# Fitting a helical minibinder to a STAS domain-containing protein

The site on this STAS domain-containing protein poses a problem of mixed chemistry. Leucines, valines and alanines offer a greasy surface, but a glutamate, an arginine and an aspartate lie among them. A binder has to cover the hydrocarbon without leaving those charges cut off from both water and polar partners.

The binder here has 66 residues and meets the site with two helices joined by a loop. Each candidate is made from the current lead, the best design so far, and compared with it. All structures and outcomes are computed, and none has been tested by experiment.

Target: MSSGRWGSHPHVTIRRLVLPGPGPAGHDTARLCARLARLYEDGATAVECDAGAVTAPGLAAVEALARLRLAAGGRPFRVIGAGPALRALLDLVGLVELLGEPEEREPPGGVEEGVEPDDLPV

Starting binder: SERERELRRLERELEDIEIIYRYMRENLERKSERRGVPRELFEEFERNPRRSYREVLEAYERVAAQ

Predicted structure:
Amino acid sequence: MSSGRWGSHPHVTIRRLVLPGPGPAGHDTARLCARLARLYEDGATAVECDAGAVTAPGLAAVEALARLRLAAGGRPFRVIGAGPALRALLDLVGLVELLGEPEEREPPGGVEEGVEPDDLPV
Amino acid sequence: SERERELRRLERELEDIEIIYRYMRENLERKSERRGVPRELFEEFERNPRRSYREVLEAYERVAAQ
């Protein structure tokens, strides 16, 4: 009877996309975008892009992230683990929003009260 | 055909890359007036300002040549 909880989050599937260290090269972008697309096709509701290995980011790293943001197409996508150098570059090019949280609609995201607003205050 | 669908997809990617690259360049230019910008980043923008665009264009050309 201990198996009842491992599938308790069927409405949220967060997958990780790991960026190569010390920073994506120009040739990595197409593969990363293809993998992102496969993650969503396989049911990911959000993707966390792990930038922890990106210690020496350059233009290629920023371009890869911009391309990934475009490929996500408004679906939840955020960068985690970004070090100071990458954060500074993202800010300079206007992409600091990628570091934001993936939460879009905290209350309606599968809360058991997904029926219309009850008589209870929301 | 599949080839024609792939060419259209690649054309849309080119358009999206152009838009985001312009956005990033405009931000970099605006913010460099107020902050130091890493010299390496400017050198990259000078040397390869459209790296992603060139990669997708090359893919487009390869598919078109088939």

## The leucine patch and the target's arginine

The first candidate combines E13->S + P38->E + F45->Y + E55->Q. Binder E13 forms a salt bridge with target R67, P38 and F45 rest against target L92 and L59, and E55 grazes target G26 and H27. Together, the mutations are predicted to destabilize the complex severely. No reliable binding mode emerges. Losing an ion pair while adding polar groups beside leucines could explain this, but no single mutation can be blamed.

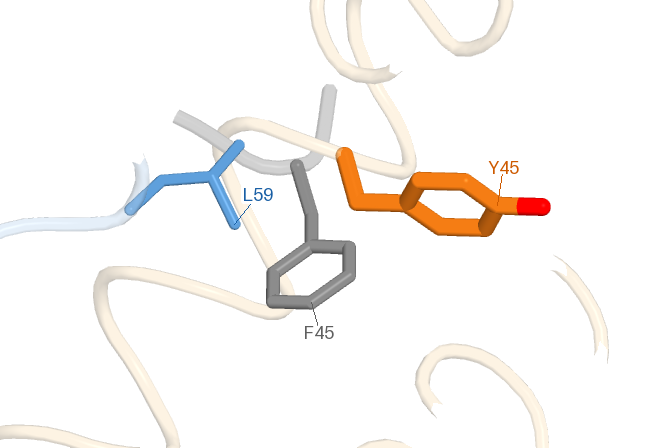
F45->Y beside target L59, with the variant overlaid on the earlier pose; the old side chain is gray, the new one orange and target residues blue. Throughout, dashed lines are the polar contacts of just the one model drawn; a bond that most other predictions lack is treated as absent in the text.

Next comes L41->F + N48->H, in helix 2. L41 touches target L59 and L89, while N48 only brushes L59. The pair is predicted to stabilize the complex greatly and becomes the current lead. F41 now also reaches target L92 and V93, and H48 lies against target L59 and A60 while hydrogen bonding to E63. Elsewhere, binder Y21 gains a hydrogen bond to E63 and I19 meets target L70, though the binder loses a contact with V62 and a backbone hydrogen bond to L92. The rings probably cover the patch more fully, with histidine also serving the neighboring acid.

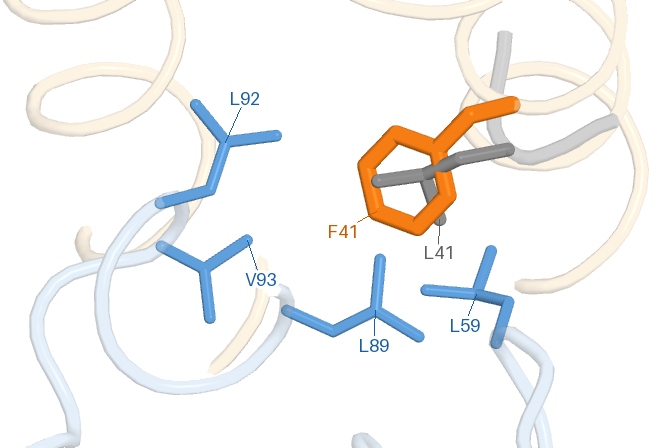
L41->F with target L59, L89, L92 and V93.

In E13->I + I17->W + V37->K + F45->I, the first two positions both touch target R67, E13 through its salt bridge. V37 skims target L92, and F45 contacts target L59. A large destabilization is predicted. The binder has no dependable placement, perhaps because of the lost ion pair, crowding by tryptophan or poorer coverage of the leucines.

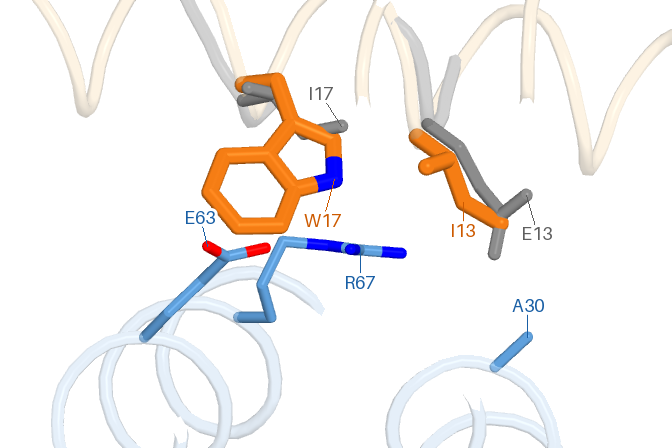
I17->W and E13->I near target A30, E63 and R67, with the variant overlaid on the earlier pose.

I20->V removes one carbon from a helix 1 side chain that sits against target A66 and R67. This is predicted to stabilize the complex, and the valine is carried forward. V20 keeps both neighbors and adds target L70. The shorter branch may let the helices settle together more comfortably, so a smaller residue need not mean less contact.

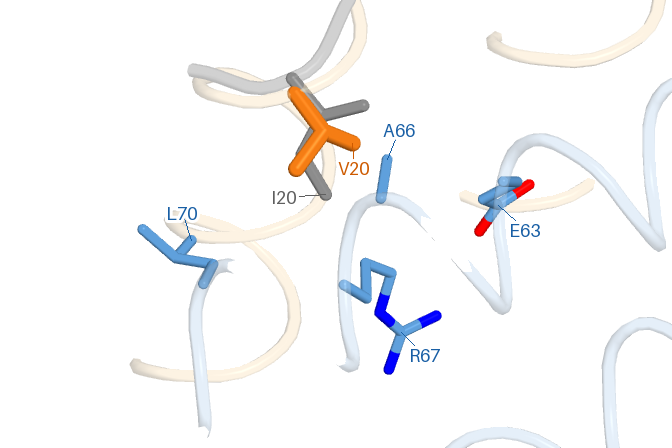
I20->V with target E63, A66, R67 and L70.

## The rim of the site

The following candidate carries Y21->F + K31->N + R35->K + E55->R. Y21 hydrogen bonds to target E63, K31 and R35 each form a salt bridge with target D91, and E55 has no persistent partner. The set is predicted to stabilize the complex, making it the current lead.

F21 still leans against E63, without the hydrogen bond. N31 hydrogen bonds to the backbone of target D91 and L92, while K35 retains the salt bridge and touches L92. R55 reaches the backbone of target G26, despite lying near the like charge of R67, and binder M24 regains target V62. The new backbone hydrogen bonds may outweigh the lost interactions, though the credit belongs to the whole set.

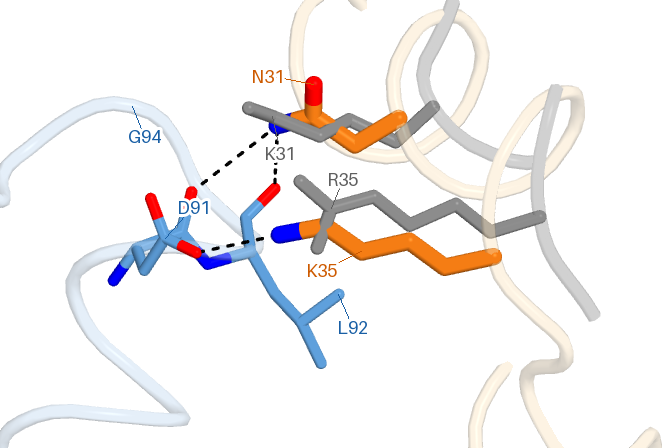
K31->N and R35->K near target D91, L92 and G94, with the old binder overlaid on the new pose.

E44->W puts a large ring in place of a helix 2 glutamate that touches target L59. The complex is predicted to be destabilized. W44 contacts the same leucine and finds no further partner, so its extra hydrophobic surface may simply be left in water.

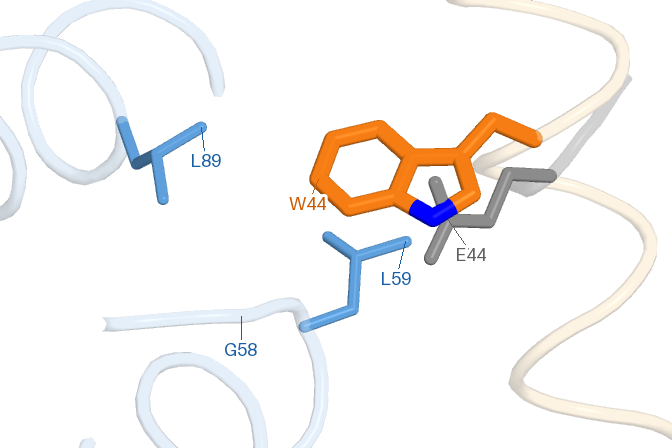
E44->W with target G58, L59 and L89.

E13->Y replaces the glutamate that lies along target R67 and pairs with its charge. The predicted result is a strongly destabilized complex. Tyrosine touches target T29 and R67 but cannot form the salt bridge. Binder I17 and V20 also lose R67, and I19 loses target L70. The ion pair appears to anchor this stretch of helix, consistent with the earlier candidates that put serine or isoleucine here.

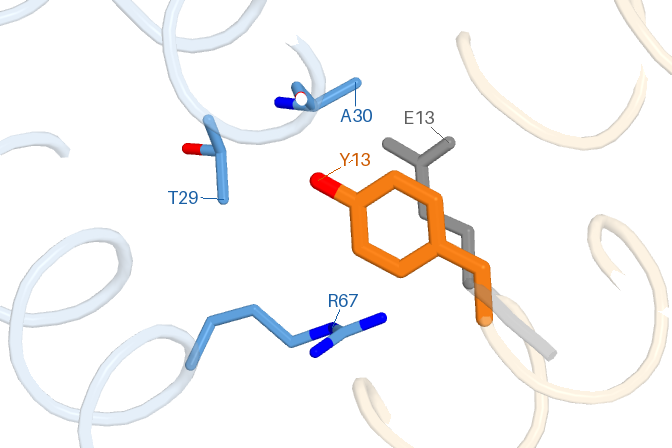
E13->Y with target T29, A30 and R67.

Y23->F + K35->H alters two polar contacts. Y23 touches target G94 and L95 and hydrogen bonds to the G94 backbone, while K35 engages target D91 and L92. Predicted stability is essentially unchanged, so the current lead stays. F23 keeps the ring contacts without the hydrogen bond, and H35 has no lasting partner. Polar interactions at an edge compete with water, which may make these inexpensive to lose.

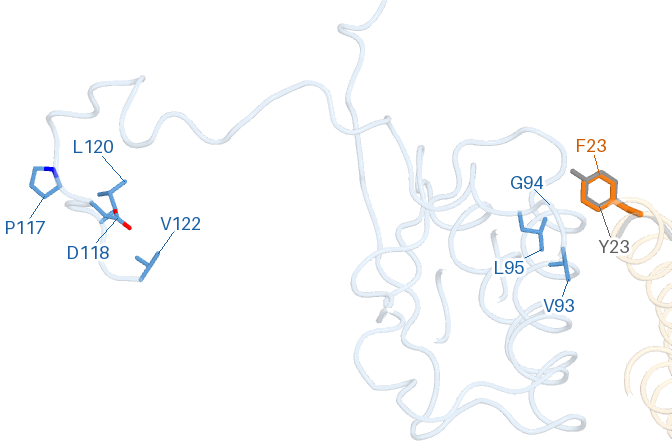
Y23->F with nearby target residues including V93, G94 and L95.

## Along helix 1 and into the loop

R3->K swaps basic residues near the binder's N-terminus, where the arginine makes no regular contact with the target. It is predicted to leave stability about where it was and is not adopted. Lysine also stays clear of the target, and it preserves the charge.

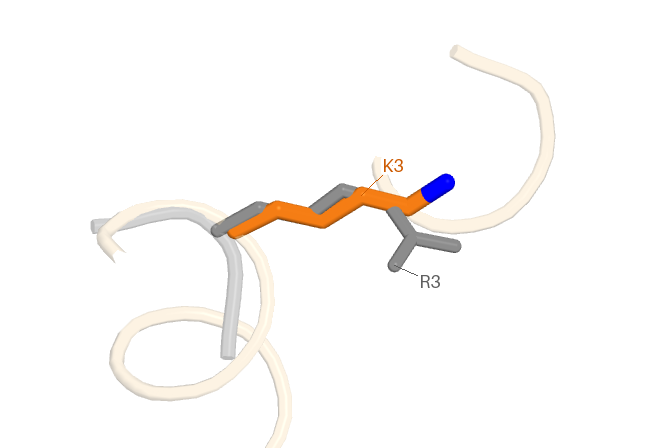
R3->K, with no target residue close enough to be drawn.

F21->M + Y23->F changes the ring against target E63 and the tyrosine at target G94 and L95. This pair is predicted to destabilize the complex. Both new side chains keep those neighbors, minus the hydrogen bond to G94, while binder M24 gains target E63 and F41 gains target L92. The contacts do not readily explain the decline. Flexible methionine may fill position 21 less well than a rigid ring.

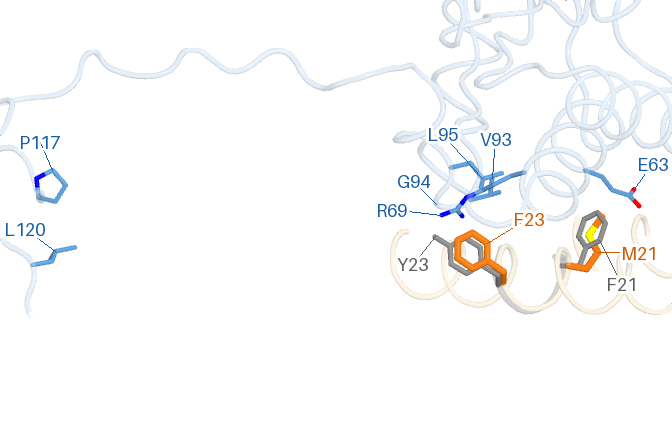
Y23->F and F21->M with nearby target residues including E63, G94 and L95.

S32->A + K35->H changes a serine with no consistent target contact and the loop lysine at target D91 and L92. The prediction shows no appreciable change in stability, and neither mutation is kept. A32 and H35 both lack a stable partner. The salt bridge to D91 again looks dispensable, unlike the one to R67.

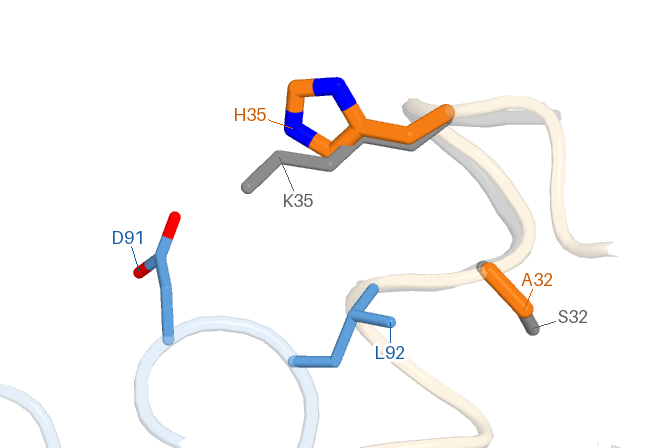
K35->H and S32->A near target D91 and L92.

D16->S + F21->M + E44->D + F45->M spans both helices. D16 touches target L70 and F21 touches target E63. E44 and F45 share target L59, with F45 also reaching V93. The combination is predicted to destabilize the complex sharply. D44 and M45 retain their neighbors, but S16 only grazes the target and M21 loses its hold. Binder V20 and M24 lose target L70 and A66 respectively. Despite added contacts from binder F41 and H48, helix 1 seems less well seated.

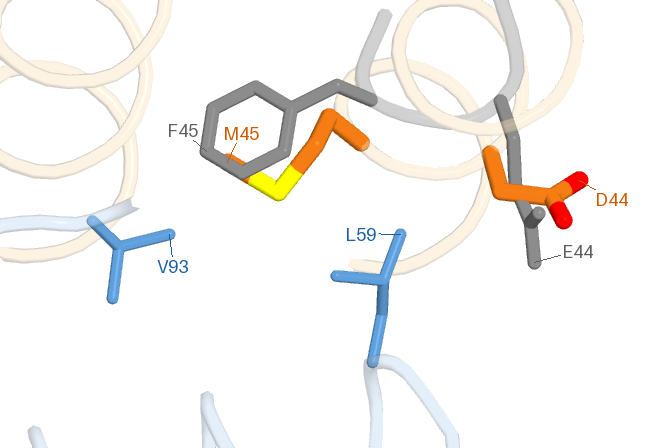
F45->M and E44->D with target L59 and V93.

Y23->F on its own removes the hydroxyl that hydrogen bonds to the backbone of target G94. It is predicted to be neutral for the complex, and tyrosine remains in the current lead. F23 still covers target G94 and L95, so the hydroxyl seems to add little. This also points to F21->M as the likelier cause of the decline when those two were paired.

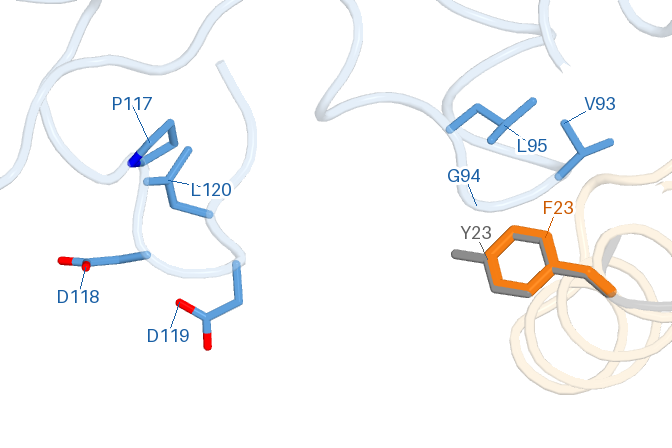
Y23->F with surrounding target residues including G94, L95 and P117.

## In and around the hydrophobic center

I19->Y + E44->V changes the binder's contacts with target L70 and L59, respectively. Destabilization is predicted. Each replacement touches the same leucine as before, so the contacts offer no clear cause. Valine favors helices less than glutamate does and, like tryptophan, removes the charge at position 44, but the tyrosine could equally be responsible.

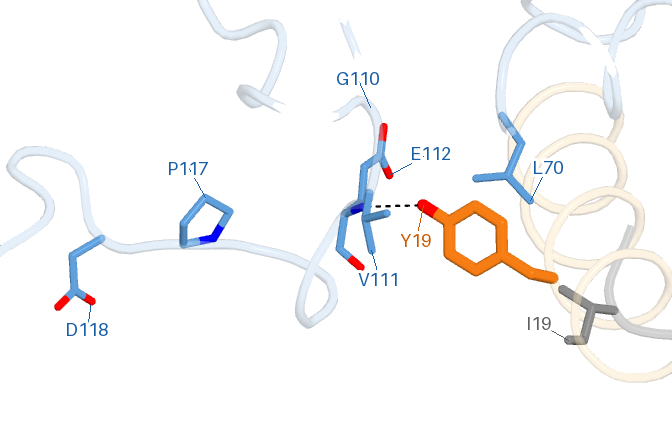
I19->Y with nearby target residues including L70, V111 and P117.

In F21->I + R22->N + M24->I + F45->Y, the original M24 reaches across target V62, A66, V93 and L95. F21 touches target E63, F45 touches target L59 and V93, and R22 has no fixed partner. These mutations are predicted to destabilize the complex heavily. Of methionine's neighbors, I24 keeps only V93. I21 loses E63, N22 stays unengaged and Y45 preserves the old contacts. Short, branched isoleucine probably cannot match methionine's reach, although the other changes may contribute.

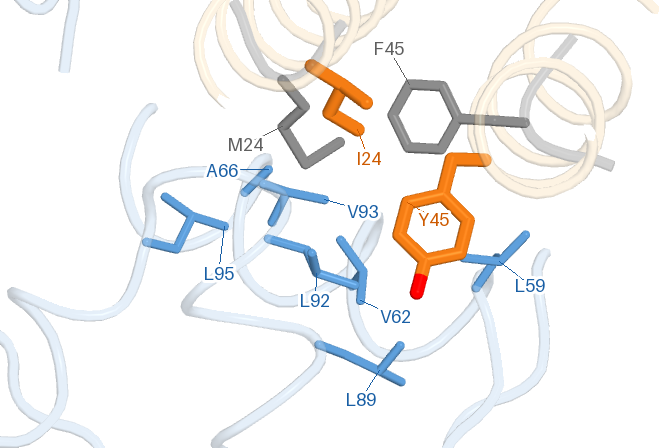
M24->I and F45->Y with target L59, V62, A66, L89, L92, V93 and L95.

R22->K + F41->H alters that unengaged arginine and the ring resting on target L59 and L89. The pair is predicted to destabilize the complex. Neither new residue keeps a regular target contact. Since position 22 had none to lose, histidine is the likelier cause, being smaller than phenylalanine and too polar for a bed of leucines.

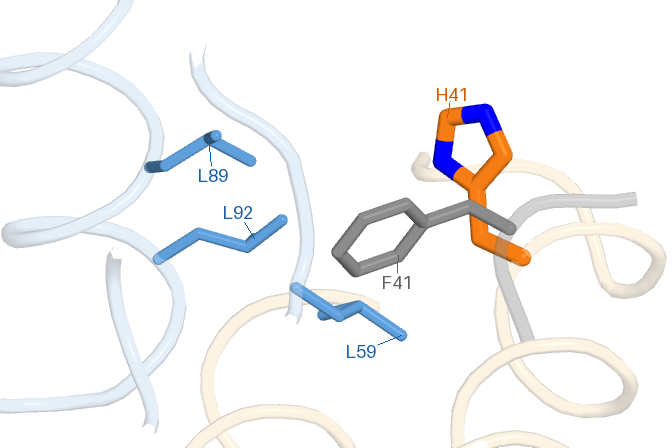
R22->K's partner mutation, F41->H, with target L59, L89 and L92.

F21->Y + Y23->K + M24->E + S52->E changes the rings at target E63 and G94, the central methionine, and a serine that hydrogen bonds to E63. The complex is predicted to be greatly destabilized. No trustworthy bound arrangement is found. Plausibly, E24 would bury a charge among hydrophobic residues and E52 would repel target E63, but their effects cannot be separated from the rest.

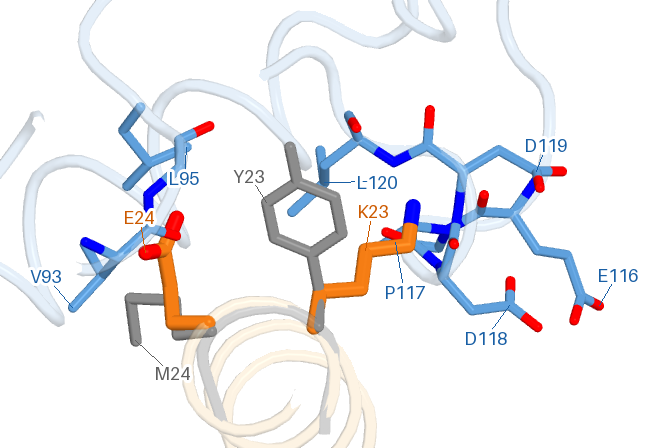
M24->E and Y23->K near target residues including V93, G94 and L95, with the variant overlaid on the earlier pose.

## What this target wants

The best design overall carries I20->V + Y21->F + K31->N + R35->K + L41->F + N48->H + E55->R. Its interface is modelled with confidence, and its complex is predicted to be far more stable than the starting one.

Final binder: SERERELRRLERELEDIEIVFRYMRENLERNSERKGVPREFFEEFERHPRRSYRRVLEAYERVAAQ

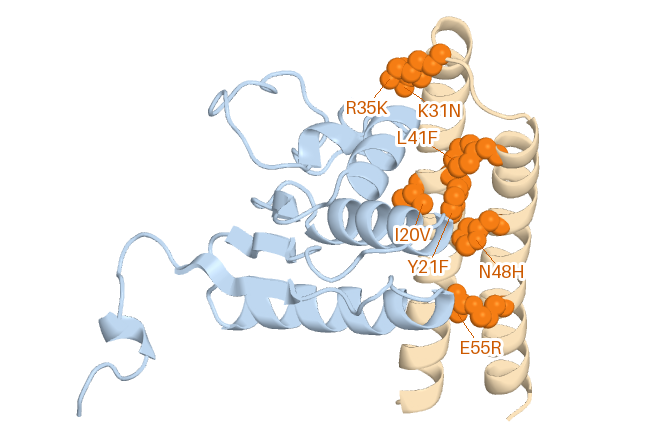
The whole final complex, with the target pale blue, the binder pale orange and side chains that differ from the start as orange spheres.

The predictions favor a hydrophobic center with well-matched shapes: a small valine at binder position 20 against target A66 and L70, a long methionine at 24 reaching from target V62 to L95, and phenylalanines at 41 and 45 over the patch around target L59. Of these, only the valine's benefit is isolated by a single mutation.

Around that center, they favor glutamate at binder position 13 to pair with target R67, histidine at 48 and serine at 52 to hydrogen bond with target E63, and an aromatic ring at 21. N31 and R55, which engage the target's backbone, are supported as part of a group. The hydroxyl at 23 and the salt bridge from 35 appear optional.

The changes to avoid, on these predictions, are removing the acid at 13, placing tryptophan at 44, shortening or charging the side chain at 24, and putting a polar ring at 41 among the target's leucines.